Substitutions in a minibinder for a Vibrio ADP-ribosyltransferase

The target is an ADP-ribosyltransferase from Vibrio, possibly one domain of the full protein.

Target sequence: MDMVLDSVLYNRIKKELESSPIAKTHSLDMNFKIAIRNYTSRRYDCINDAIRSENPSQKAQRAIALLDEALNSLPIYEGEWVYRYSCLTKELFESMTKAVGTDSIIYEEAFTSTSKSEFFKFEKKCDYYLKIRHKNGRRIDMFSVYPQEEEVLIPYGSFYKILSFDPDASTFVLEQLLEHEIDCD

Starting binder, 63 residues: MIEELRRRLRNREFIFTERASDSDSSSGGFGPYIINFDADLDLSDPEIVRKLLKVAERLLKRR

Computed backbone of the complex, before any changes:
């Protein structure tokens, strides 16, 4: 995947974007639109897996950088809150509840997929709801394969503080922290 | 190097996420790795070193 994608997939995604009046007329660079749409397809696991891998290929590193650059070229979503469901292991759940109200930091190596919509309709296999006060998420639904998700994508390598947990609602409230809020240099 | 990171990240404990398995919740789970920069870190453990380097690299990156 010299350009992130093989040429067949690249051209298919490009054609899909050119068939959407909203995506086509948007001023973002076409390669950025393609990177975003590819992420929102069923291939997002490849990008997030590459971020977490010990030795990502040069092509994977370029794919990650291209998607990150694409987000940086979009305006920050103006809404304060974004939402997602999360599957937590028992061990992770215990660590997160211990971290509530402390200075502990959650570091998410991958991109964080969220929605601007509070509503939930998905299967109950993911039992926890995250309400996140984001700082730099970008709306990407205009390029997405699934625009109905109203996705807001937070850049990879993001930091979060856990503000509270409501056991009745199975909801953690998180606040994203920017680098200057972590690094005391 | 590690002393500088400890100074910059003092009083910080980091909880790293991990990949949700093959579910479509790749944006989902938070991992079991916890790094406290105030504690004695096992620098012979390559996973600890890798996680430290990821935080360091992220903090040096401009946004």
């Amino acid at each position: 995947m010299d350009m992130v994608l093989d040429s067949v997939l690249y051209n298919r995604i490009k054609k899909e974007l050119e068939s959407s009046p909203i995506a086509k007329t948007h001023s973002l660079d076409m390669n950025f639109k393609i990177a975003i749409r590819n992420y929102t397809s069923r291939r997002y696991d490849c990008i997030n897996d590459a971020i977490r891998s010990e030795n990502p290929s040069q092509k994977a590193q370029r794919a990650i950088a291209l998607l990150d650059e694409a987000l940086n070229s979009l305006p920050i979503y103006e809404g304060e809150w974004v939402y997602r469901y999360s599957c937590l292991t028992k061990e992770l759940f215990e660590s997160m509840t211990k971290a509530v109200g402390t200075d502990s930091i959650i570091y998410e190596e991958a991109f964080t997929s969220t929605s601007k919509s509070e509503f939930f309709k998905f299967e109950k296999k993911c039992d926890y709801y995250l309400k996140i006060r984001h700082k730099n998420g970008r709306r990407i639904d205009m390029f997405s394969v699934y625009p109905q998700e109203e996705e807001v994508l937070i850049p990879y390598g993001s930091f979060y503080k856990i503000l509270s947990f409501d056991p009745d609602a199975s909801t953690f409230v998180l606040e994203q922290l920017l680098e200057h809020e972590i690094d005391c240099d | 190097m590690i002393e500088e990171l400890r100074r910059r990240l003092r009083n910080r404990e980091f909880i790293f996420t991990e990949r949700a398995s093959d579910s479509d919740s790749s944006s989902g789970g938070f991992g079991p790795y916890i790094i406290n920069f105030d504690a004695d870190l096992d620098l012979s453990d390559p996973e600890i070193v890798r996680k430290l380097l990821k935080v360091a690299e992220r903090l040096l990156k401009r946004r």

Every structure here is a computed model, and every binding outcome is a prediction drawn from those models rather than a measurement.

The binder's first strand pairs with a target strand, with backbone hydrogen bonds running from binder E13, I15 and T17 to target I105 and Y107. Its first helix lies by the target's acidic tail, D183 and D185, while its second reaches target E109, F159 and E179. All substitutions are in the binder. Each mutant is built on, and compared with, the incumbent, the best design so far.

1. Q: Strand residue I15 rests against target S95 and I106 and bonds to the backbone of I105 and Y107. What does I15V do? A: The mutant ranks about level and is not kept. Valine preserves these contacts, and the pose shifts, bringing binder T17 against target L92 and binder R19 into a salt bridge with target D45. Both side chains are β-branched and suit a strand, which probably explains the tolerance.

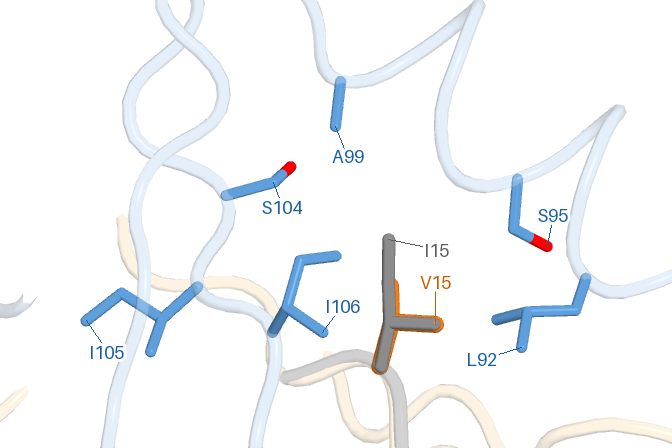
I15V beside target S95, I105 and I106, with the old side chain gray, the new one orange and target residues blue. Throughout, dashed lines are the polar contacts of just the one model drawn; the discussion ignores those that don't recur across predictions.

2. Q: R63, at the end of the binder, forms a salt bridge with target D68. How does R63H fare? A: Predicted binding is essentially unchanged, and arginine stays. Histidine makes no lasting contact, so the terminal salt bridge seems to contribute little.

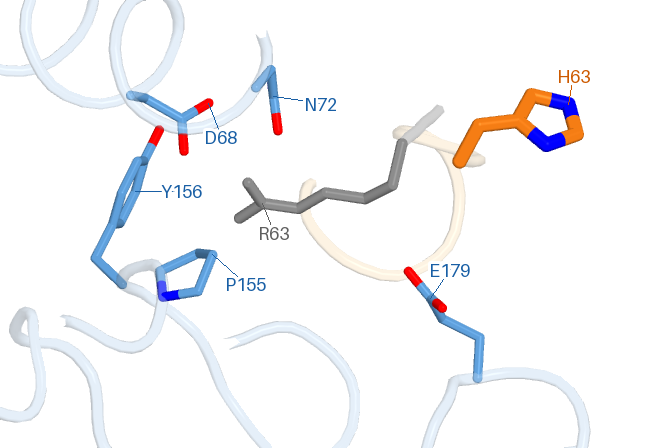
R63H with target D68, N72 and Y156.

3. Q: Strand residue F16 lies against target Y107 and E109. R10 grazes target C184, R19 grazes target R52, and R63 pairs with target D68. What follows from R10E, F16V, R19E and R63Y together? A: The mutant is predicted to bind worse and is dropped. It cannot be placed reliably on the target, so its contacts are unknown. Losing the F16 ring is a plausible cause, as is adding negative charge against an acidic surface, but neither is tested alone.

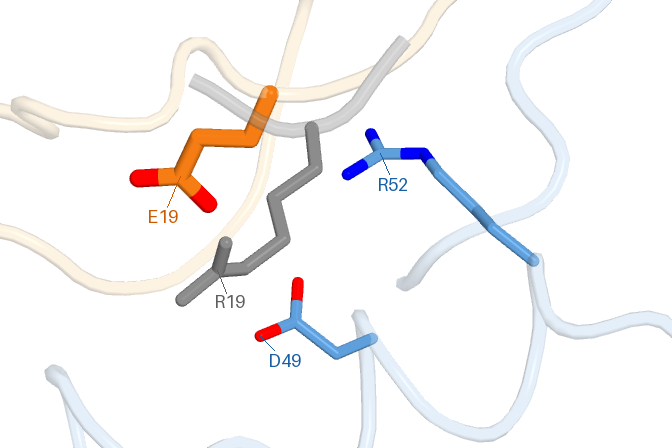
R19E near target D49 and R52.

4. Q: On the first strand, F14 sits against target I105 and F159, and E13 hydrogen-bonds to target S104. L9 only brushes target I182 and D183, and G28 target R84. What about L9F, E13Q, F14E and G28E? A: The predicted effect is negative, and the incumbent stands. No dependable pose emerges. F14E is the likeliest culprit among the four, since burying a carboxylate among hydrophobic side chains is costly.

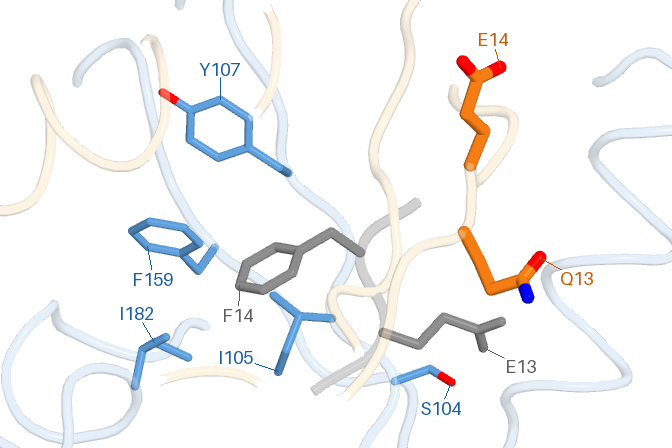
F14E and E13Q, overlaid on the earlier pose, with target S104, I105 and F159.

5. Q: In the long loop, D24 skims target Y44 and S27 has no regular partner. How do D24E and S27G affect the ranking? A: It hardly moves, and neither is adopted. The new residues make no steady contact, suggesting that this stretch lies outside the working interface.

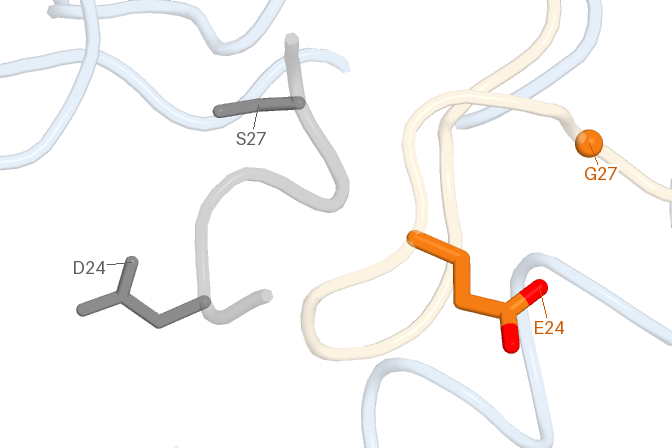
S27G and D24E, with the old binder overlaid on the new pose and no target residue close enough to draw.

6. Q: Second-helix residue L59 leans on target F159 and E179, and E4 sits near the like-charged target D185. I15 contacts target S95 and I106, while D24 skims target Y44. What comes of E4D, I15V, D24N and L59K? A: The set is expected to reduce affinity and is discarded. The model finds no convincing pose. I15V was neutral alone and D24 is peripheral, so suspicion falls on L59K, which puts a charge against an aromatic ring, although E4D cannot be excluded.

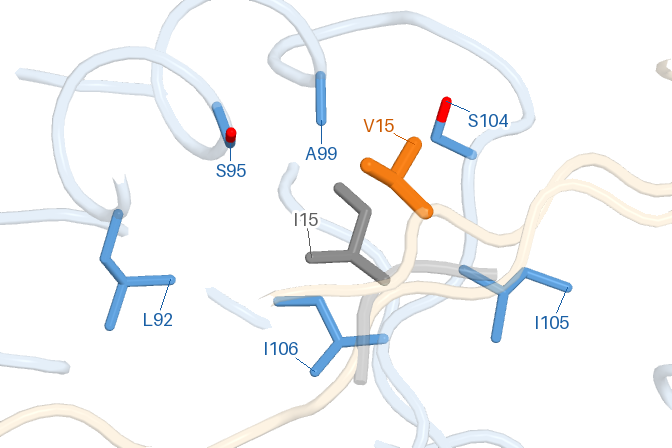
I15V among target L92, S95 and I106.

7. Q: Strand residue E18 makes glancing contact with target R52 and T89. What does the charge reversal E18K bring? A: The predicted effect is negligible, so E18 remains. Lysine just reaches target L92. Binder A20 settles against target C87, and binder R19 against the like-charged target R52. Charge at position 18 appears to matter little in this pose.

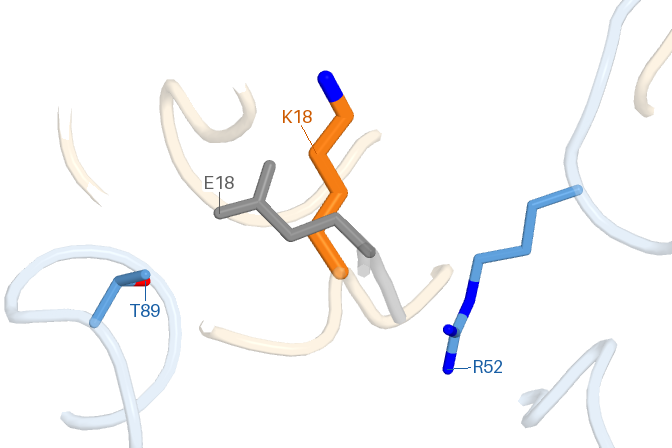
E18K with target R52 and T89.

8. Q: Loop residue S26 has no steady contact, and G29 lightly meets target C87 and E108. How does the mutant with S26H and G29I compare? A: It ranks much the same and is set aside. Histidine grazes target R42 and Y44, isoleucine finds no partner, and the shifted pose lays binder R12 against target D103. The added bulk apparently fills no pocket.

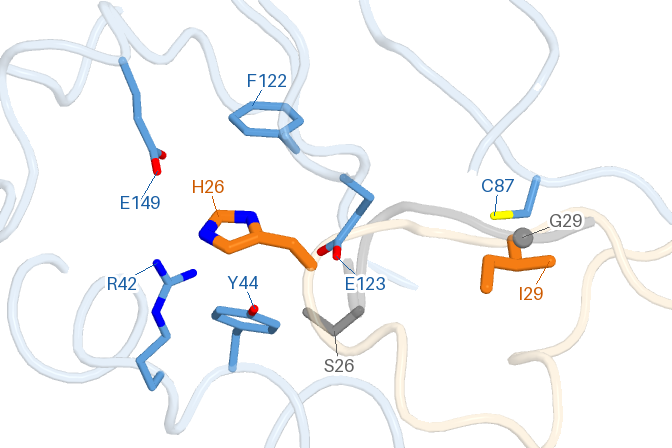
S26H and G29I, with the old binder overlaid on the new pose, near target R42, Y44 and C87.

9. Q: R7, in the first helix, forms a salt bridge with target D185. What is the effect of R7H? A: No real change in binding is predicted, and R7 stays. Histidine loses steady contact with the target. Elsewhere, binder L59 gains contact with target I182, and binder E13 no longer presses against target S104. This salt bridge, at the target's very end, looks dispensable.

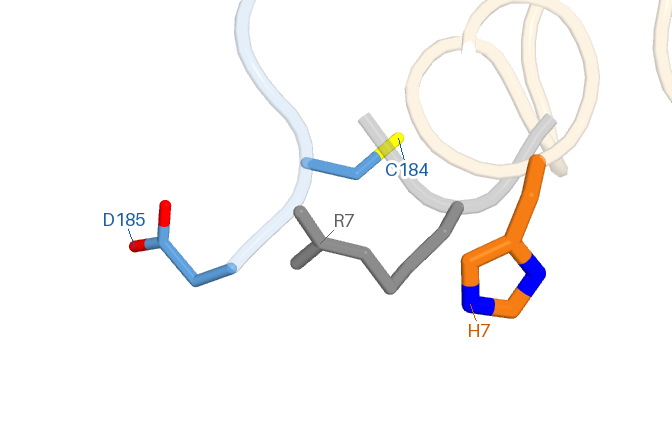
R7H beside target C184 and D185.

10. Q: Strand residue R19 has only slight contact with target R52. What happens with R19M? A: The mutant ranks alongside the incumbent and does not replace it. In a shifted pose, methionine nestles among target I106, E108, L130, Y160 and L174, with backbone hydrogen bonds to S86 and E108. Meanwhile, binder T17 trades its packing against target E108 for L92 and I106, and binder R58 loses its salt bridge to target E179. Gains and losses may cancel.

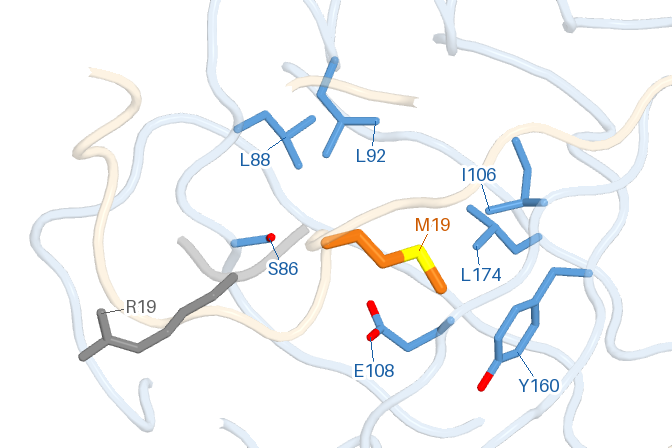
R19M, with the old binder overlaid on the new pose, among target I106, E108, Y160 and L174.

11. Q: G31, on the second strand, just brushes target L92. How does G31E fare? A: It is predicted to bind far better and becomes the incumbent. Glutamate rests against target T89, and as the pose shifts, binder F30 forms a backbone hydrogen bond with target C87. Binder T17 moves from packing against target E108 to L92. Replacing a flexible glycine may steady the strand for backbone pairing, which could matter more than the new charge.

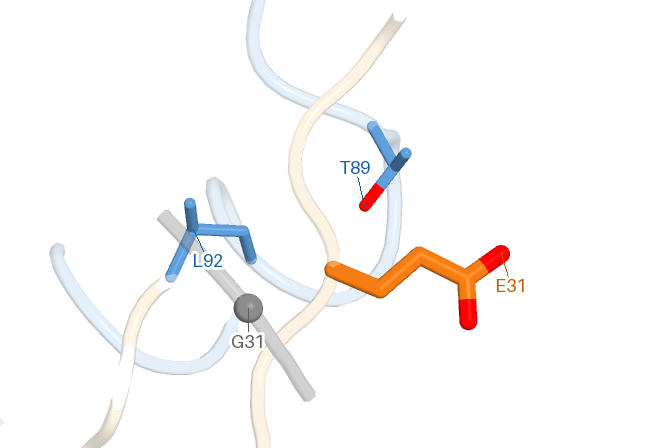
G31E next to target T89 and L92.

12. Q: In the new incumbent, E4 lies near target D185 and E18 near target E109, both like-charge pairings. What do E4Q and E18M do? A: The mutant ranks far worse and is rejected. It has no trustworthy pose. Removing repulsion would ordinarily help, so the contacts do not explain this result.

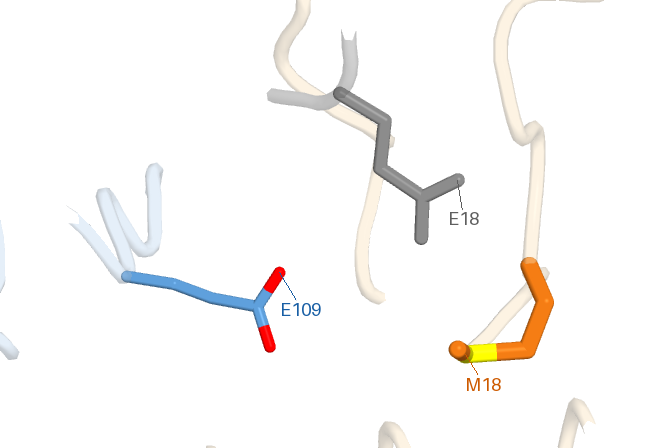
E18M, overlaid on the earlier pose, with target E109.

13. Q: F14 now contacts target I105, Y107, F159 and I182. T17 lies against target L92, hydrogen-bonds to E108 and pairs with the Y107 backbone. What follows from F14L and T17V? A: The pair is expected to enhance affinity, and both are carried forward. Leucine keeps contact with target I105 and Y107, while valine retains only the backbone bond. Binder V55 and L59 gain contact with target F159, and binder R8 leaves target C184 and D185 for the E179 backbone. The smaller leucine may let the second helix close in, and valine favors strands, but their contributions cannot be separated.

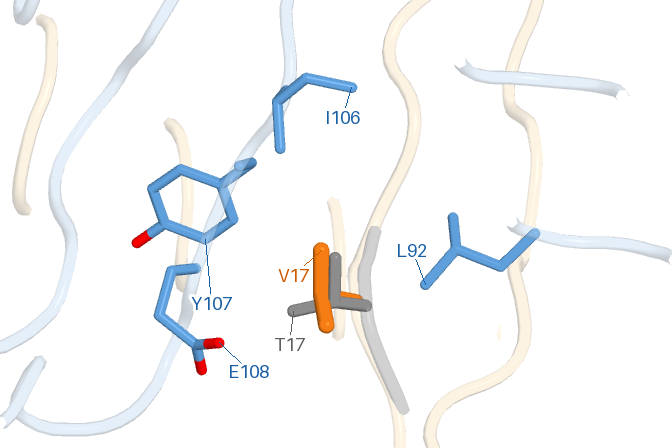
T17V with target L92, Y107 and E108.

14. Q: L14 sits against target I105 and Y107, and F30 bonds through its backbone to target C87 and T89. K54 hydrogen-bonds to the backbone of target I51, and L59 covers target F159, E179 and I182. What of L14E, F30G, K54E and L59V? A: The predicted effect is strongly negative, and all are dropped. No reliable pose is found. Each could plausibly hurt: L14E puts charge on a hydrophobic patch, F30G loosens a strand, K54E brings an acid toward target E109, and L59V shortens a packing side chain.

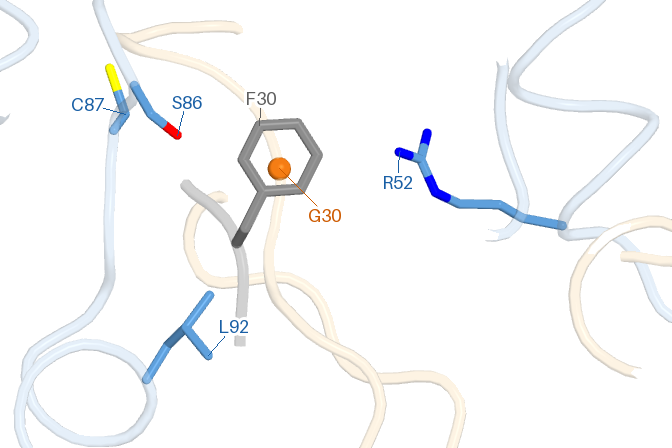
F30G, overlaid on the earlier pose, with target S86, C87 and L92.

15. Q: E13 hydrogen-bonds to target S104 and the I105 backbone, R19 is near the like-charged target R52, and E18 and S21 lack steady contacts. How does a mutant with E13K, E18Q, R19P and S21K compare? A: It ranks better and takes over as the incumbent. K13 keeps only the backbone bond, Q18 grazes target R52, P19 rests against it, and K21 stays free. Binder V17 gains contact with target L92, and binder K51 a salt bridge with target E109. Binder R12 lets go of target I105, and binder E31 of target T89. Less repulsion at R52 and a more positive binder may both help, though no substitution is isolated.

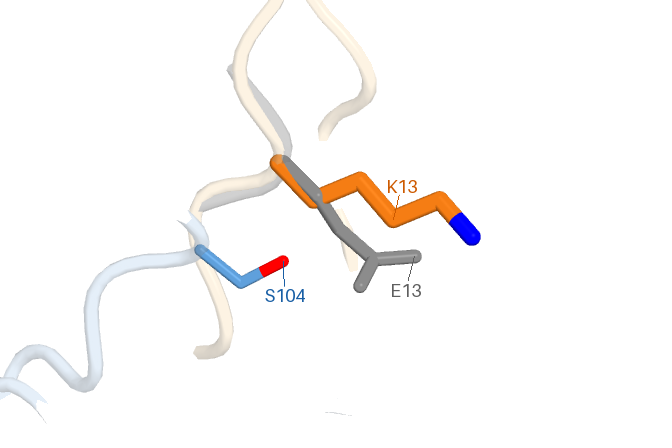
E13K beside target S104.

16. Q: R58 lies along target Y156, G157 and F159 and hydrogen-bonds to the Y156 backbone. L59 contacts target F159, E179 and I182, R12 target D103, and P19 target R52. What results from R12Y, P19T, R58A and L59M? A: This mutant is predicted to bind far worse and is not kept. Its placement is too uncertain to read contacts from. R58A is a natural suspect, because alanine can supply neither arginine's reach nor its side-chain hydrogen bond, but the other substitutions may share the blame.

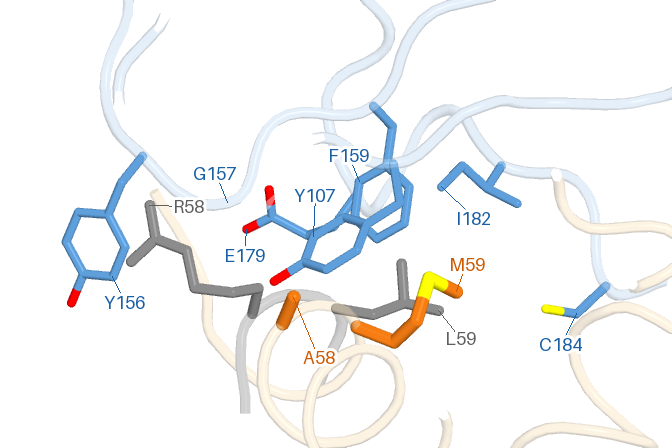
R58A and L59M with target Y156, G157, F159, E179 and I182.

The best design overall is mutant 15, which carries E13K, F14L, T17V, E18Q, R19P, S21K and G31E. It ranks far better than the start, and its interface is modeled with confidence.

Final sequence: MIEELRRRLRNRKLIFVQPAKDSDSSSGGFEPYIINFDADLDLSDPEIVRKLLKVAERLLKRR

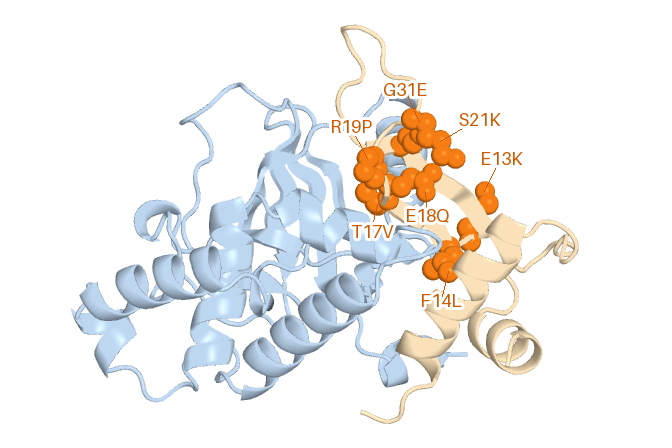
The final complex, with the target pale blue, the binder pale orange and side chains that differ from the start as orange spheres.

The predictions favor a binder that pairs backbones at two sites: binder positions 13, 15 and 17 with target I105 and Y107, and position 30 with target C87 and T89. The clearest single gain comes from glutamate in place of glycine at 31, beside P32, which rests on target E91, L92 and S95. The first strand appears to want hydrophobic side chains: leucine at 14, isoleucine or valine at 15, phenylalanine at 16 and valine at 17, with proline at 19 against target R52.

On the second helix, the favored design sets hydrophobic V55 and L59 against target F159, runs R58 along target Y156 and G157, and pairs K51 and K54 with target E109. Salt bridges from binder positions 7 and 63, and the loop substitutions tried at 24, 26, 27 and 29, seem to count for little. The predictions argue against charge at 14 or 59, an acid at 54, smaller side chains at 16, 30 or 58, and combining E4Q with E18M, although each warning rests on mutants with more than one substitution.